# An antibody Fv against an Alistipes helix-turn-helix protein

The surface covered by the starting antibody combined a charged helix with neighbouring loops on a DNA-binding helix-turn-helix protein from Alistipes.

Target sequence, possibly a single domain: MYSIDIREFRRANKMTQQELADYFGVVQGFISNMENGREKVPDKYISKILGDPNVDSSMVKAVAPENEVKMPREVFDKFSLLLETISSQQGTIADQQKVNAEQGRLIADMYQKIDRLTSLGSRTARTEDDAGCAAAK

Starting antibody: VH: QVQLQQSGAELARPGASVKLSCKATGYTFTKNVMQWVKQRPGQGMEWIGAINPGFNIIRYTQKFKGKATLTADKSSSTAFMQLRSLASEDSAVYYCARDAKKYFLIGMDYWGQGTTLTVSS VL: QAVVTQESALTTSPGETVTLTCRSSTGAVTDDDYANWVQEKPDHLFTGLIGGTSNRIPGVPARFSGSLIGDKAALTITGAQTEDEAIYFCALDLVDYVVFGGGTKLTVL

This is the structural model for those sequences.
């Protein structure tokens, strides 16, 4: 189960309510109701944010189903903030891992291209610079 | 570490157009809004507009609608601003600035070094 | 259109507490205006300090804090240091546009 402050998300992305409605494939009034608290944000739309590699998902937080909570509201609010921080840090780590994997694929592609070119030019003597052609991208 | 590298100084004639660039490194370009700001000597800061490359959303202040065109190239992580119909009042330093997006944090956290545009007759 | 007003200049001494203010022509500054503060040092070196009224941007010294005081946004420097001599801009992030104040030149003597 997930939650998001949809108004803060929209404002952070410089979107109008209509533009966010277009992104979710809904009418603008549905966005207005979610921002005013008249309707909750369905997990389906939060999942669209989480699944979009071009969109920051750090404002999405995981919440437990509504259970009996025996802690003071102040402690609950602090715990919720800690979970938001952890979720944001995990998203950042995942983004960095995707960047690292992409860089690795680009490096591998470059090596494959160099190897094909070296094979085509079989008369080319090995040089000290062959080892230096490992530059990223 | 986040860096915004802006293109070099421009000298232009009245009526011409110029395209300024802002190359972003150290973060995922599509996940943050990029803002553009004008600073004239001895004057305050003037917000031009913003581009959100993740949603393909562009905003302009009214004064710059029709003057400025914001674009972004996701593959090069570069934001661009084109200014057209240049006049002497367009002579300024132009900045790109990344909008911070952590936990109710809306504000400009990293700034480019600025591009000086001089429009002379 | 909103006009944002700041003190044009303030002078303080090392170790003192100084508060810069940011007023809107359209009414009281609230959390919905997302007041943010930017520092300009010589050679056009801009650094974000505060976003969303009171949220310190990572890496900013703890002596910088943001708040709402009365109907204005405020930047407080608790224990000013000589390197804090700079121009400080307030900006309000309104729905359709951002408005900057004229900037406050802070002198630390």
């Amino acid at each position: 189960m997930y939650s998001i402050d949809i108004r803060e998300f929209r404002r952070a992305n410089k979107m109008t309510q209509q533009e966010l409605a277009d992104y979710f494939g809904v009418v603008q009034g549905f966005i207005s109701n979610m921002e005013n608290g008249r309707e909750k944000v369905p997990d389906k739309y939060i999942s669209k944010i989480l699944g979009d590699p071009n969109v920051d998902s750090s404002m999405v937080k995981a919440v437990a189903p509504e259970n009996e909570v025996k802690m003071p509201r102040e402690v609950f609010d602090k715990f919720s903030l800690l979970l938001e921080t952890i979720s944001s840090q995990q998203g950042t780590i995942a983004d960095q891992q995707k960047v690292n994997a992409e860089q690795g694929r680009l490096i591998a592609d470059m090596y494959q291209k160099i190897d094909r070119l070296t094979s085509l030019g079989s008369r080319t003597a090995r040089t000290e610079d062959d080892a230096g052609c490992a530059a990223a991208k | 570490q986040v860096q915004l590298q802006q293109s070099g100084a421009e000298l232009a004639r009245p009526g011409a157009s110029v395209k300024l660039s802002c190359k972003a490194t150290g973060y995922t370009f599509t996940k943050n809004v990029m803002q553009w700001v004008k600073q004239r000597p001895g004057q305050g800061m003037e917000w031009i507009g913003a581009i959100n490359p993740g949603f393909n959303i562009i905003r302009y202040t009214q004064k710059f609608k029709g003057k400025a065109t914001l674009t972004a190239d996701k593959s090069s992580s570069t934001a661009f601003m084109q200014l057209r119909s240049l006049a002497s009042e367009d002579s300024a330093v132009y900045y790109c600035a990344r909008d911070a997006k952590k936990y109710f944090l809306i504000g400009m956290d990293y700034w480019g070094q600025g591009t000086t545009l001089t429009v002379s007759s | 259109q909103a006009v944002v007003t700041q003190e044009s200049a303030l002078t303080t001494s090392p170790g003192e507490t100084v508060t810069l203010t940011c007023r809107s022509s359209t009414g009281a500054v609230t959390d919905d205006d997302y007041a943010n503060w930017v520092q300009e040092k010589p050679d056009h070196l801009f650094t974000g300090l505060i976003g969303g009224t009171s949220n310190r941007i990572p890496g900013v010294p703890a002596r910088f804090s943001g708040s709402l005081i009365g109907d204005k946004a405020a930047l407080t420097i608790t224990g000013a240091q000589t390197e804090d001599e700079a121009i400080y801009f307030c900006a309000l992030d309104l729905v359709d546009y951002v408005v900057f104040g004229g900037g406050t030149k802070l002198t630390v003597l």

Numbering is sequential along each chain, and residues without a chain label belong to the target. All structures and binding outcomes were predicted by modelling, not measured.

The light chain met Arg7, Glu8 and Arg11 on the helix and Lys14 just beyond it. The heavy chain spanned the helix, Glu19, Tyr23 and the loop around Val55. Each mutant was compared with the baseline, the best design up to that point.

## Histidine in place of heavy-chain Val33 and Tyr103

The predicted consequence was greatly weakened binding. Heavy-chain Val33 (CDR-H1) had rested against Asn13 and Lys14, and heavy-chain Tyr103 (CDR-H3) against Glu84. The mutant could not be placed reliably, leaving the cause unresolved.

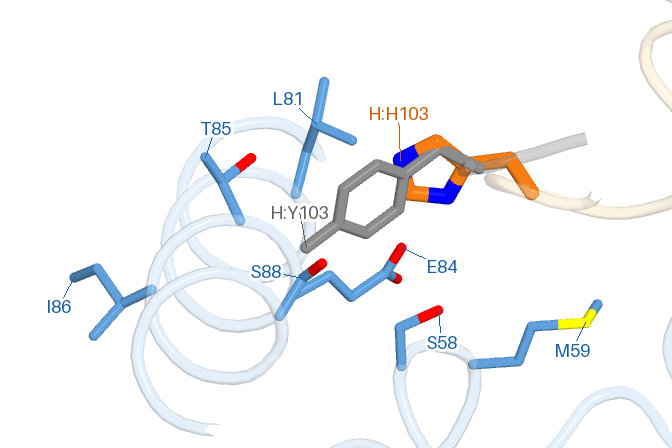
Histidine in place of heavy-chain Tyr103, overlaid on the baseline pose near Met59 and Glu84, with the old side chain gray, the new orange and the target blue. These views use one predicted model apiece and draw its polar contacts as dashes; the discussion ignores those that don't recur across predictions.

## Tyrosine in place of light-chain Asp32 and alanine in place of light-chain Asp93

This mutant was predicted to be a severely impaired binder. The aspartates, in CDR-L1 and CDR-L3, had formed salt bridges with Arg7 and Lys14 respectively. No dependable pose emerged, plausibly because this basic patch had lost its acidic partners.

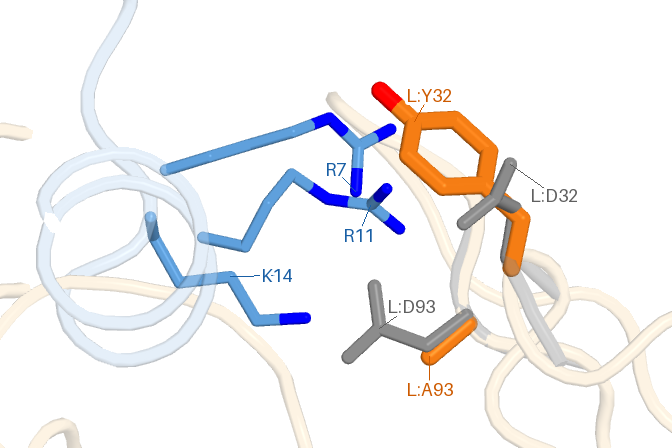
Light-chain Tyr32 and Ala93 overlaid on the baseline pose, with Arg7, Arg11 and Lys14.

## Histidine in place of heavy-chain Lys31 and proline in place of heavy-chain Tyr103

The pair was computed to stabilize binding. In CDR-H1, histidine kept lysine's contacts with Val55 and Asp56, reached Asn54 and Gln90, and hydrogen-bonded to the Pro53 backbone. Its polar ring may have suited that loop. Proline lay against Met59, whereas tyrosine had met Glu84. Both mutations entered the baseline.

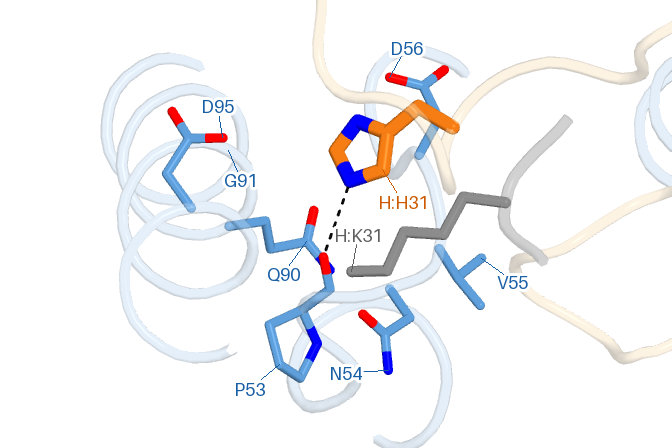
Histidine in place of heavy-chain Lys31, with Pro53 to Asp56 and Gln90.

## Glutamine in place of heavy-chain His31, leucine in place of heavy-chain Phe55 and tryptophan in place of light-chain Val95

The prediction was a loss. Glutamine kept the Pro53 hydrogen bond but missed Gln90, and the smaller leucine in CDR-H2 no longer reached Phe9. Tryptophan in CDR-L3 extended from Arg11 to Arg7 and Arg10, apparently without compensating.

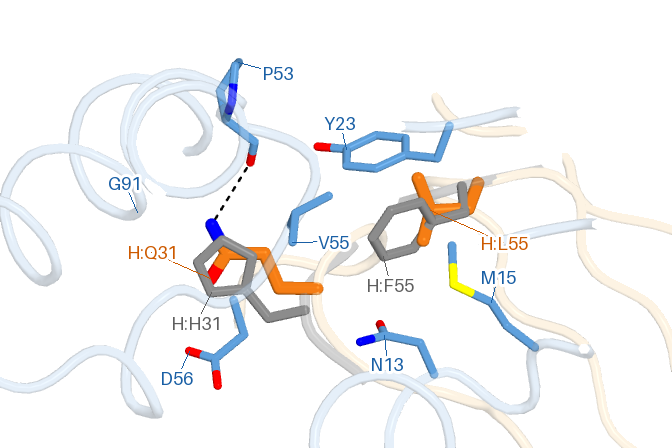
Heavy-chain Gln31 and Leu55, with Met15, Tyr23, Pro53 and Val55.

## Proline in place of heavy-chain Thr30, valine in place of heavy-chain Lys101 and threonine in place of light-chain Val98

Predicted binding improved, and the pose shifted. Proline still touched Asn54, without threonine's hydrogen bond. Valine stayed against Asp56 but gave up lysine's salt bridge. In CDR-L3, the new hydroxyl hydrogen-bonded to Lys14, which valine had only grazed. That bond may have helped, though no mutation was isolated. All three were carried forward.

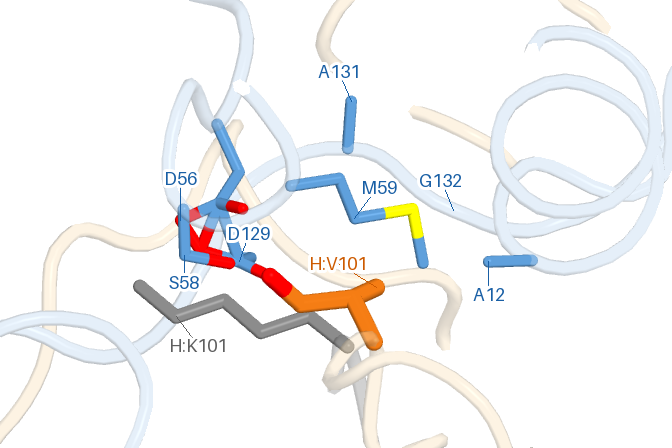
Valine in place of heavy-chain Lys101 near Asp56 and Met59, with the old binder overlaid on the new pose.

## Tryptophan in place of heavy-chain Met34 and lysine in place of heavy-chain Gly54

Predicted recognition deteriorated sharply, with no trustworthy pose. The CDR-H1 methionine had made no consistent target contact, and the CDR-H2 glycine had only brushed Asn54. Either larger side chain might have distorted its loop.

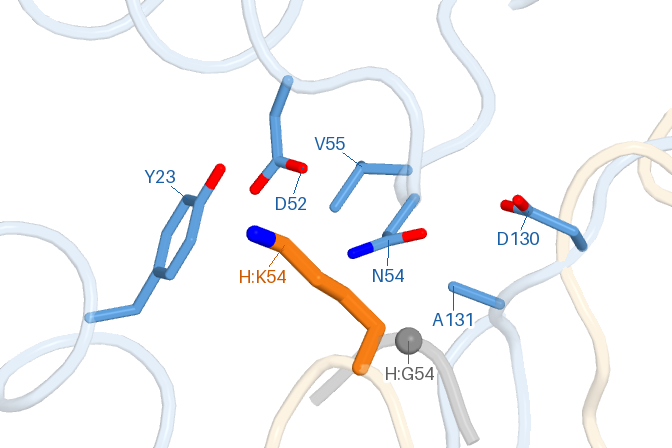
Lysine in place of heavy-chain Gly54, overlaid on the baseline pose near Tyr23, Asn54 and Val55.

## Isoleucine in place of heavy-chain Thr28

The predicted consequence was preserved binding, despite a shifted pose. Both side chains merely skimmed Pro53 from the edge of CDR-H1, probably leaving little for a more hydrophobic residue to bury. The baseline stood.

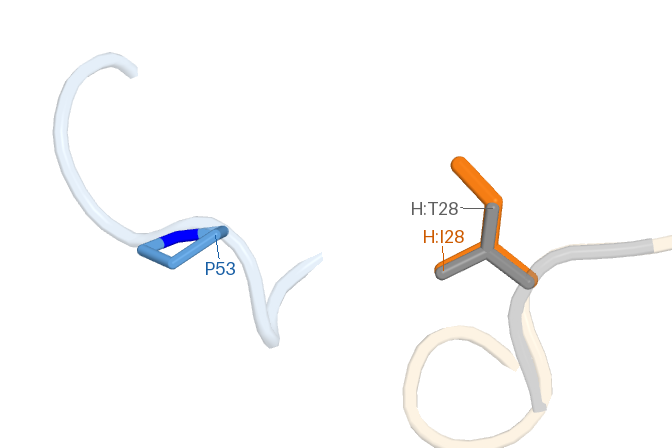
Isoleucine in place of heavy-chain Thr28 near Pro53, with the old binder overlaid on the new pose.

## Tyrosine in place of heavy-chain Ile58, lysine in place of heavy-chain Arg98 and asparagine in place of light-chain Asp96

The mutant was modelled as an equivalent binder and was not kept. Although the pose moved, neither heavy-chain position engaged the target before or after. In CDR-L3, asparagine grazed Thr16 just as aspartate had.

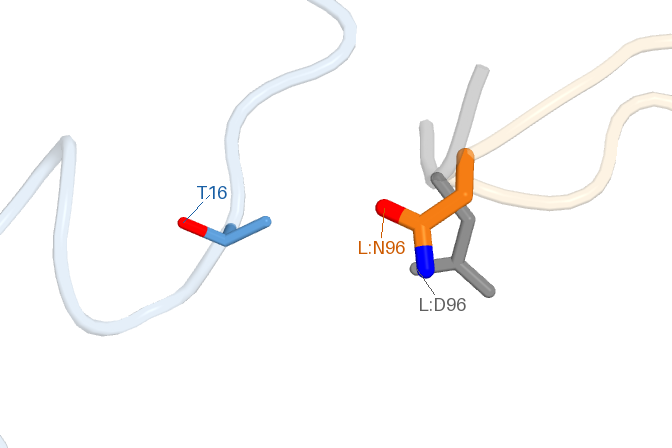
Asparagine in place of light-chain Asp96, with Thr16.

## Threonine in place of heavy-chain Pro30, lysine in place of heavy-chain His31 and asparagine in place of heavy-chain Val101

These mutations were predicted to destabilize binding. Threonine restored hydrogen bonding to Asn54, but lysine forfeited the Pro53 bond and asparagine sat only loosely near Asp56. In the shifted pose, heavy-chain Arg59 and light-chain Thr98 also lost their hydrogen bonds to Lys14, so the cost may have been spread widely.

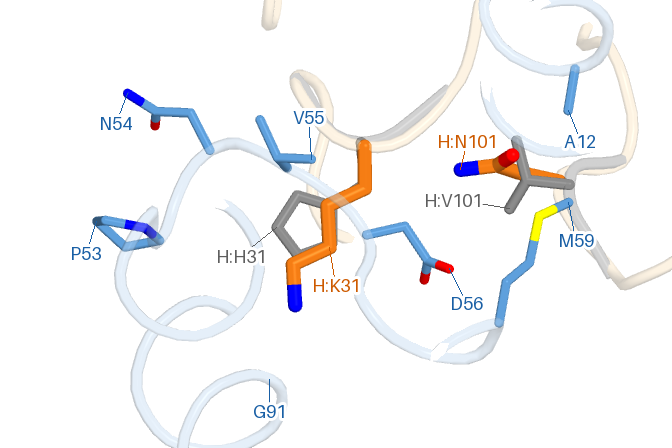
Heavy-chain Lys31 and Asn101 near Pro53 to Asp56, with the old binder overlaid on the new pose.

## Threonine in place of heavy-chain Tyr110 and tyrosine in place of light-chain Asp93

The computed result was a large loss. Heavy-chain position 110 stayed clear of the target. The light-chain aspartate's Lys14 salt bridge and Arg11 hydrogen bond disappeared, and tyrosine met Arg73 in a shifted pose. Both mutants lacking this aspartate fared badly, suggesting an anchoring role, though each carried another mutation.

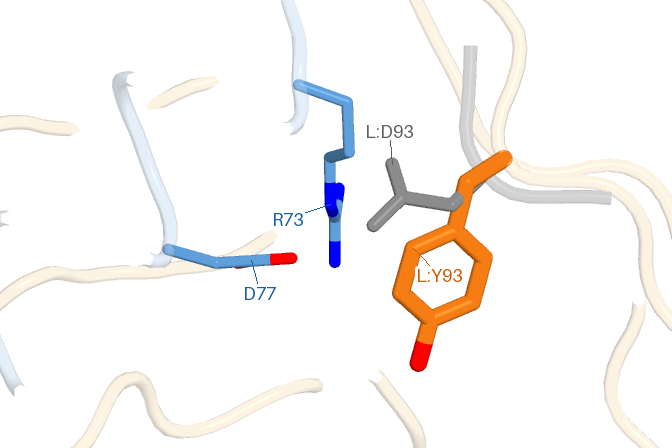
Tyrosine in place of light-chain Asp93 near Arg73 and Asp77, with the old binder overlaid on the new pose.

## Lysine in place of light-chain Asp96

Modelled binding improved. Lysine lay against Thr16, which aspartate had hardly touched. As the pose adjusted, the backbones of light-chain Leu94 and Tyr97 hydrogen-bonded to Lys14, and light-chain Val95 reached Met15. Since the earlier asparagine mutant had been neutral, lysine's length or positive charge probably mattered more than removing the acid. This became the baseline.

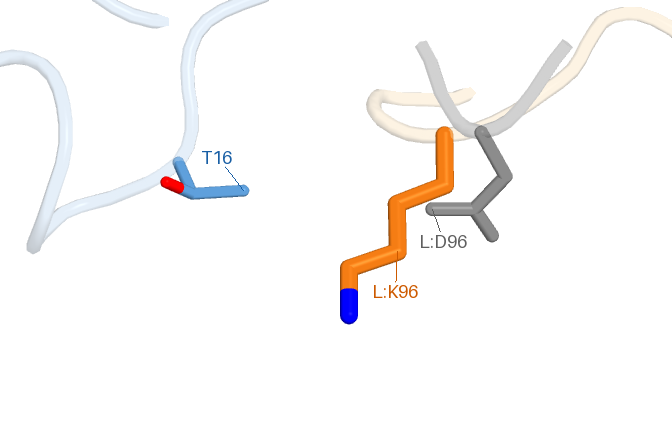
Lysine in place of light-chain Asp96, with Thr16.

## Glutamate in place of heavy-chain Lys102

Predicted recognition continued essentially unaltered, and the baseline stayed. This CDR-H3 lysine had brushed Ser58 and Met59, and glutamate brushed only Met59. The position seemed too peripheral for charge to matter.

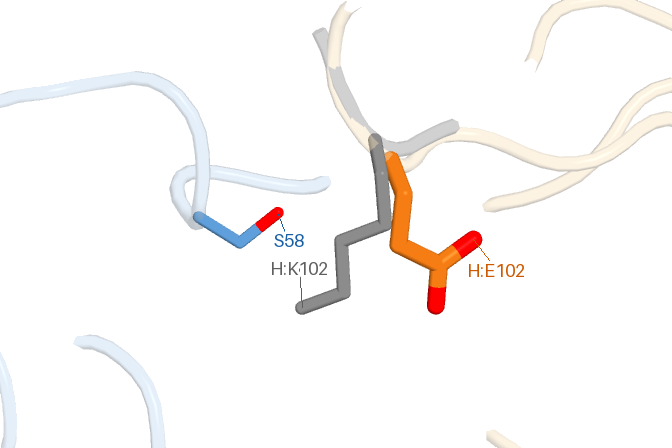
Glutamate in place of heavy-chain Lys102, with Ser58.

## Glutamate in place of heavy-chain Lys102, glycine in place of heavy-chain Phe104 and threonine in place of light-chain Asp31

The computed consequence was preserved binding, so none was adopted. Glycine lost the ring's contact with Glu8 but kept the backbone hydrogen bond, suggesting that the ring was dispensable. Glutamate remained marginal, and light-chain position 31 stayed off the target.

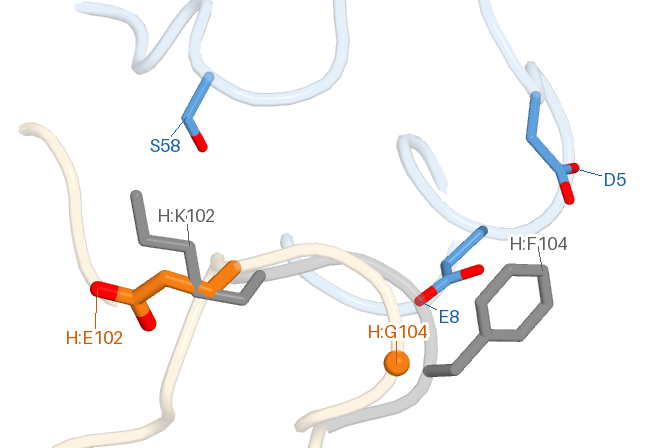
Heavy-chain Gly104 and Glu102, with Asp5, Glu8 and Ser58.

## Valine in place of heavy-chain Gly54, glutamate in place of heavy-chain Lys102 and phenylalanine in place of light-chain Leu94

The model indicated a badly impaired binder. Valine pressed against Asn54 and Val55, while neighbouring heavy-chain Phe55 lost Phe9. The new light-chain phenylalanine lacked leucine's backbone bond to Lys14. Glutamate alone had been neutral, so the two bulkier residues were the likelier causes.

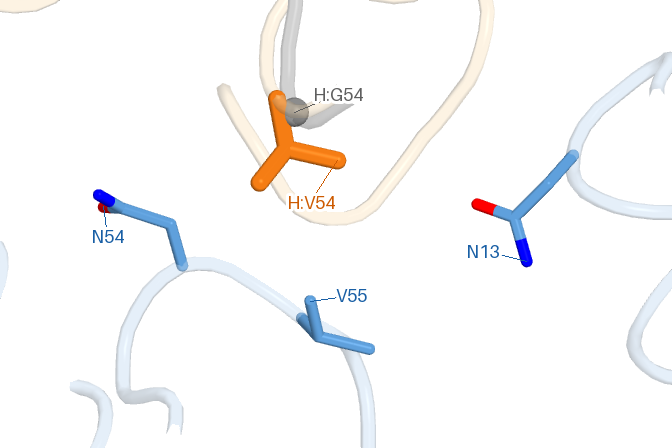
Valine in place of heavy-chain Gly54, with Asn13, Asn54 and Val55.

## Phenylalanine in place of heavy-chain His31, leucine in place of heavy-chain Phe55 and serine in place of heavy-chain Ile106

The combination was computed to destabilize binding. Phenylalanine covered the target loop, but its ring could not hydrogen-bond to Pro53. Leucine again missed Phe9, and the small, polar serine in CDR-H3 lost isoleucine's contacts with Arg11 and Ala12. Any of these could have contributed.

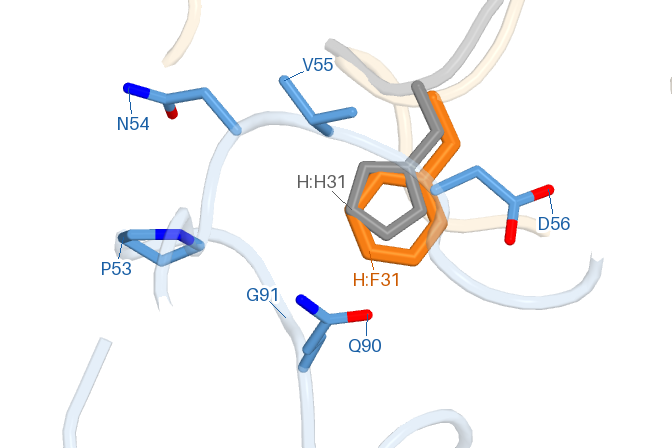
Phenylalanine in place of heavy-chain His31, with Pro53 to Asp56 and Gln90.

## Histidine in place of heavy-chain Asn32 and glutamate in place of heavy-chain Lys102

The prediction was neutral, leaving the baseline unchanged. Neither asparagine nor histidine engaged the target from this CDR-H1 position, and glutamate again only skimmed Met59.

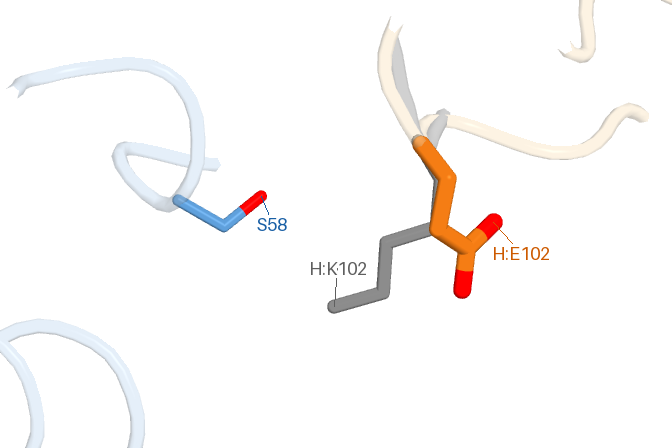
Glutamate in place of heavy-chain Lys102, with Ser58.

## Leucine in place of heavy-chain Ile51, tryptophan in place of heavy-chain Phe55 and lysine in place of heavy-chain Arg59

Predicted binding worsened. Within CDR-H2, tryptophan matched phenylalanine's contacts, lysine kept arginine's bonds to Lys14 and Glu19, and leucine, like isoleucine, stayed off the target. These contacts did not explain the decline, although light-chain Tyr97 lost its Lys14 bond.

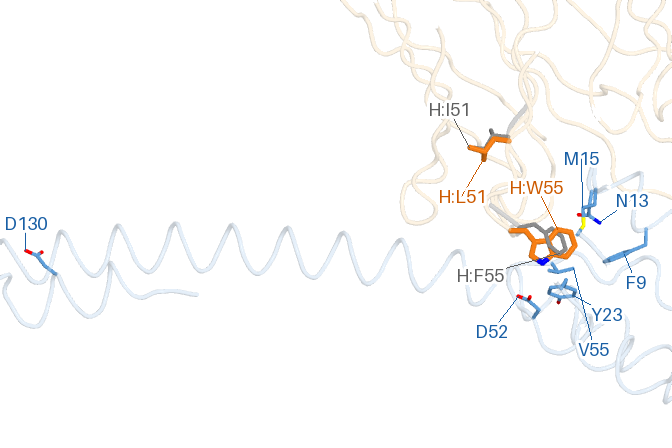
Heavy-chain Trp55 and Leu51, with Phe9, Asn13, Met15, Tyr23 and Val55.

## The design and the target's preferences

The best design carried heavy-chain Pro30, His31, Val101 and Pro103 with light-chain Lys96 and Thr98. It was predicted to bind far better than the start, with a confidently modelled interface.

Final antibody: VH: QVQLQQSGAELARPGASVKLSCKATGYTFPHNVMQWVKQRPGQGMEWIGAINPGFNIIRYTQKFKGKATLTADKSSSTAFMQLRSLASEDSAVYYCARDAVKPFLIGMDYWGQGTTLTVSS VL: QAVVTQESALTTSPGETVTLTCRSSTGAVTDDDYANWVQEKPDHLFTGLIGGTSNRIPGVPARFSGSLIGDKAALTITGAQTEDEAIYFCALDLVKYTVFGGGTKLTVL

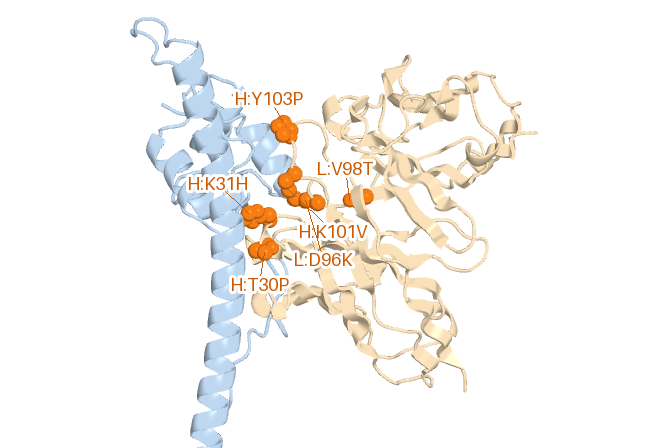
The final complex, with the target pale blue, the binder pale orange and the mutated side chains as orange spheres.

The predictions favored acids at light-chain positions 32 and 93 facing Arg7 and Lys14, with further hydrogen bonds to Lys14 from light-chain Thr98 and the CDR-L3 backbone. Lysine at light-chain position 96, beside Thr16, was the only gain isolated to one mutation.

In the heavy chain, they favored phenylalanine at 55 against Phe9, Met15, Tyr23 and Val55, and a hydrogen-bonding ring at 31 for the Pro53 backbone. The best design also kept hydrophobic heavy-chain Val33 and Ile106 against the helix, and heavy-chain Arg59 paired with Glu19.

Mutants that replaced light-chain Asp93, enlarged heavy-chain Gly54 or resized heavy-chain Phe55 were all predicted to bind worse. Those mutations always came with others, but the predictions favored avoiding them.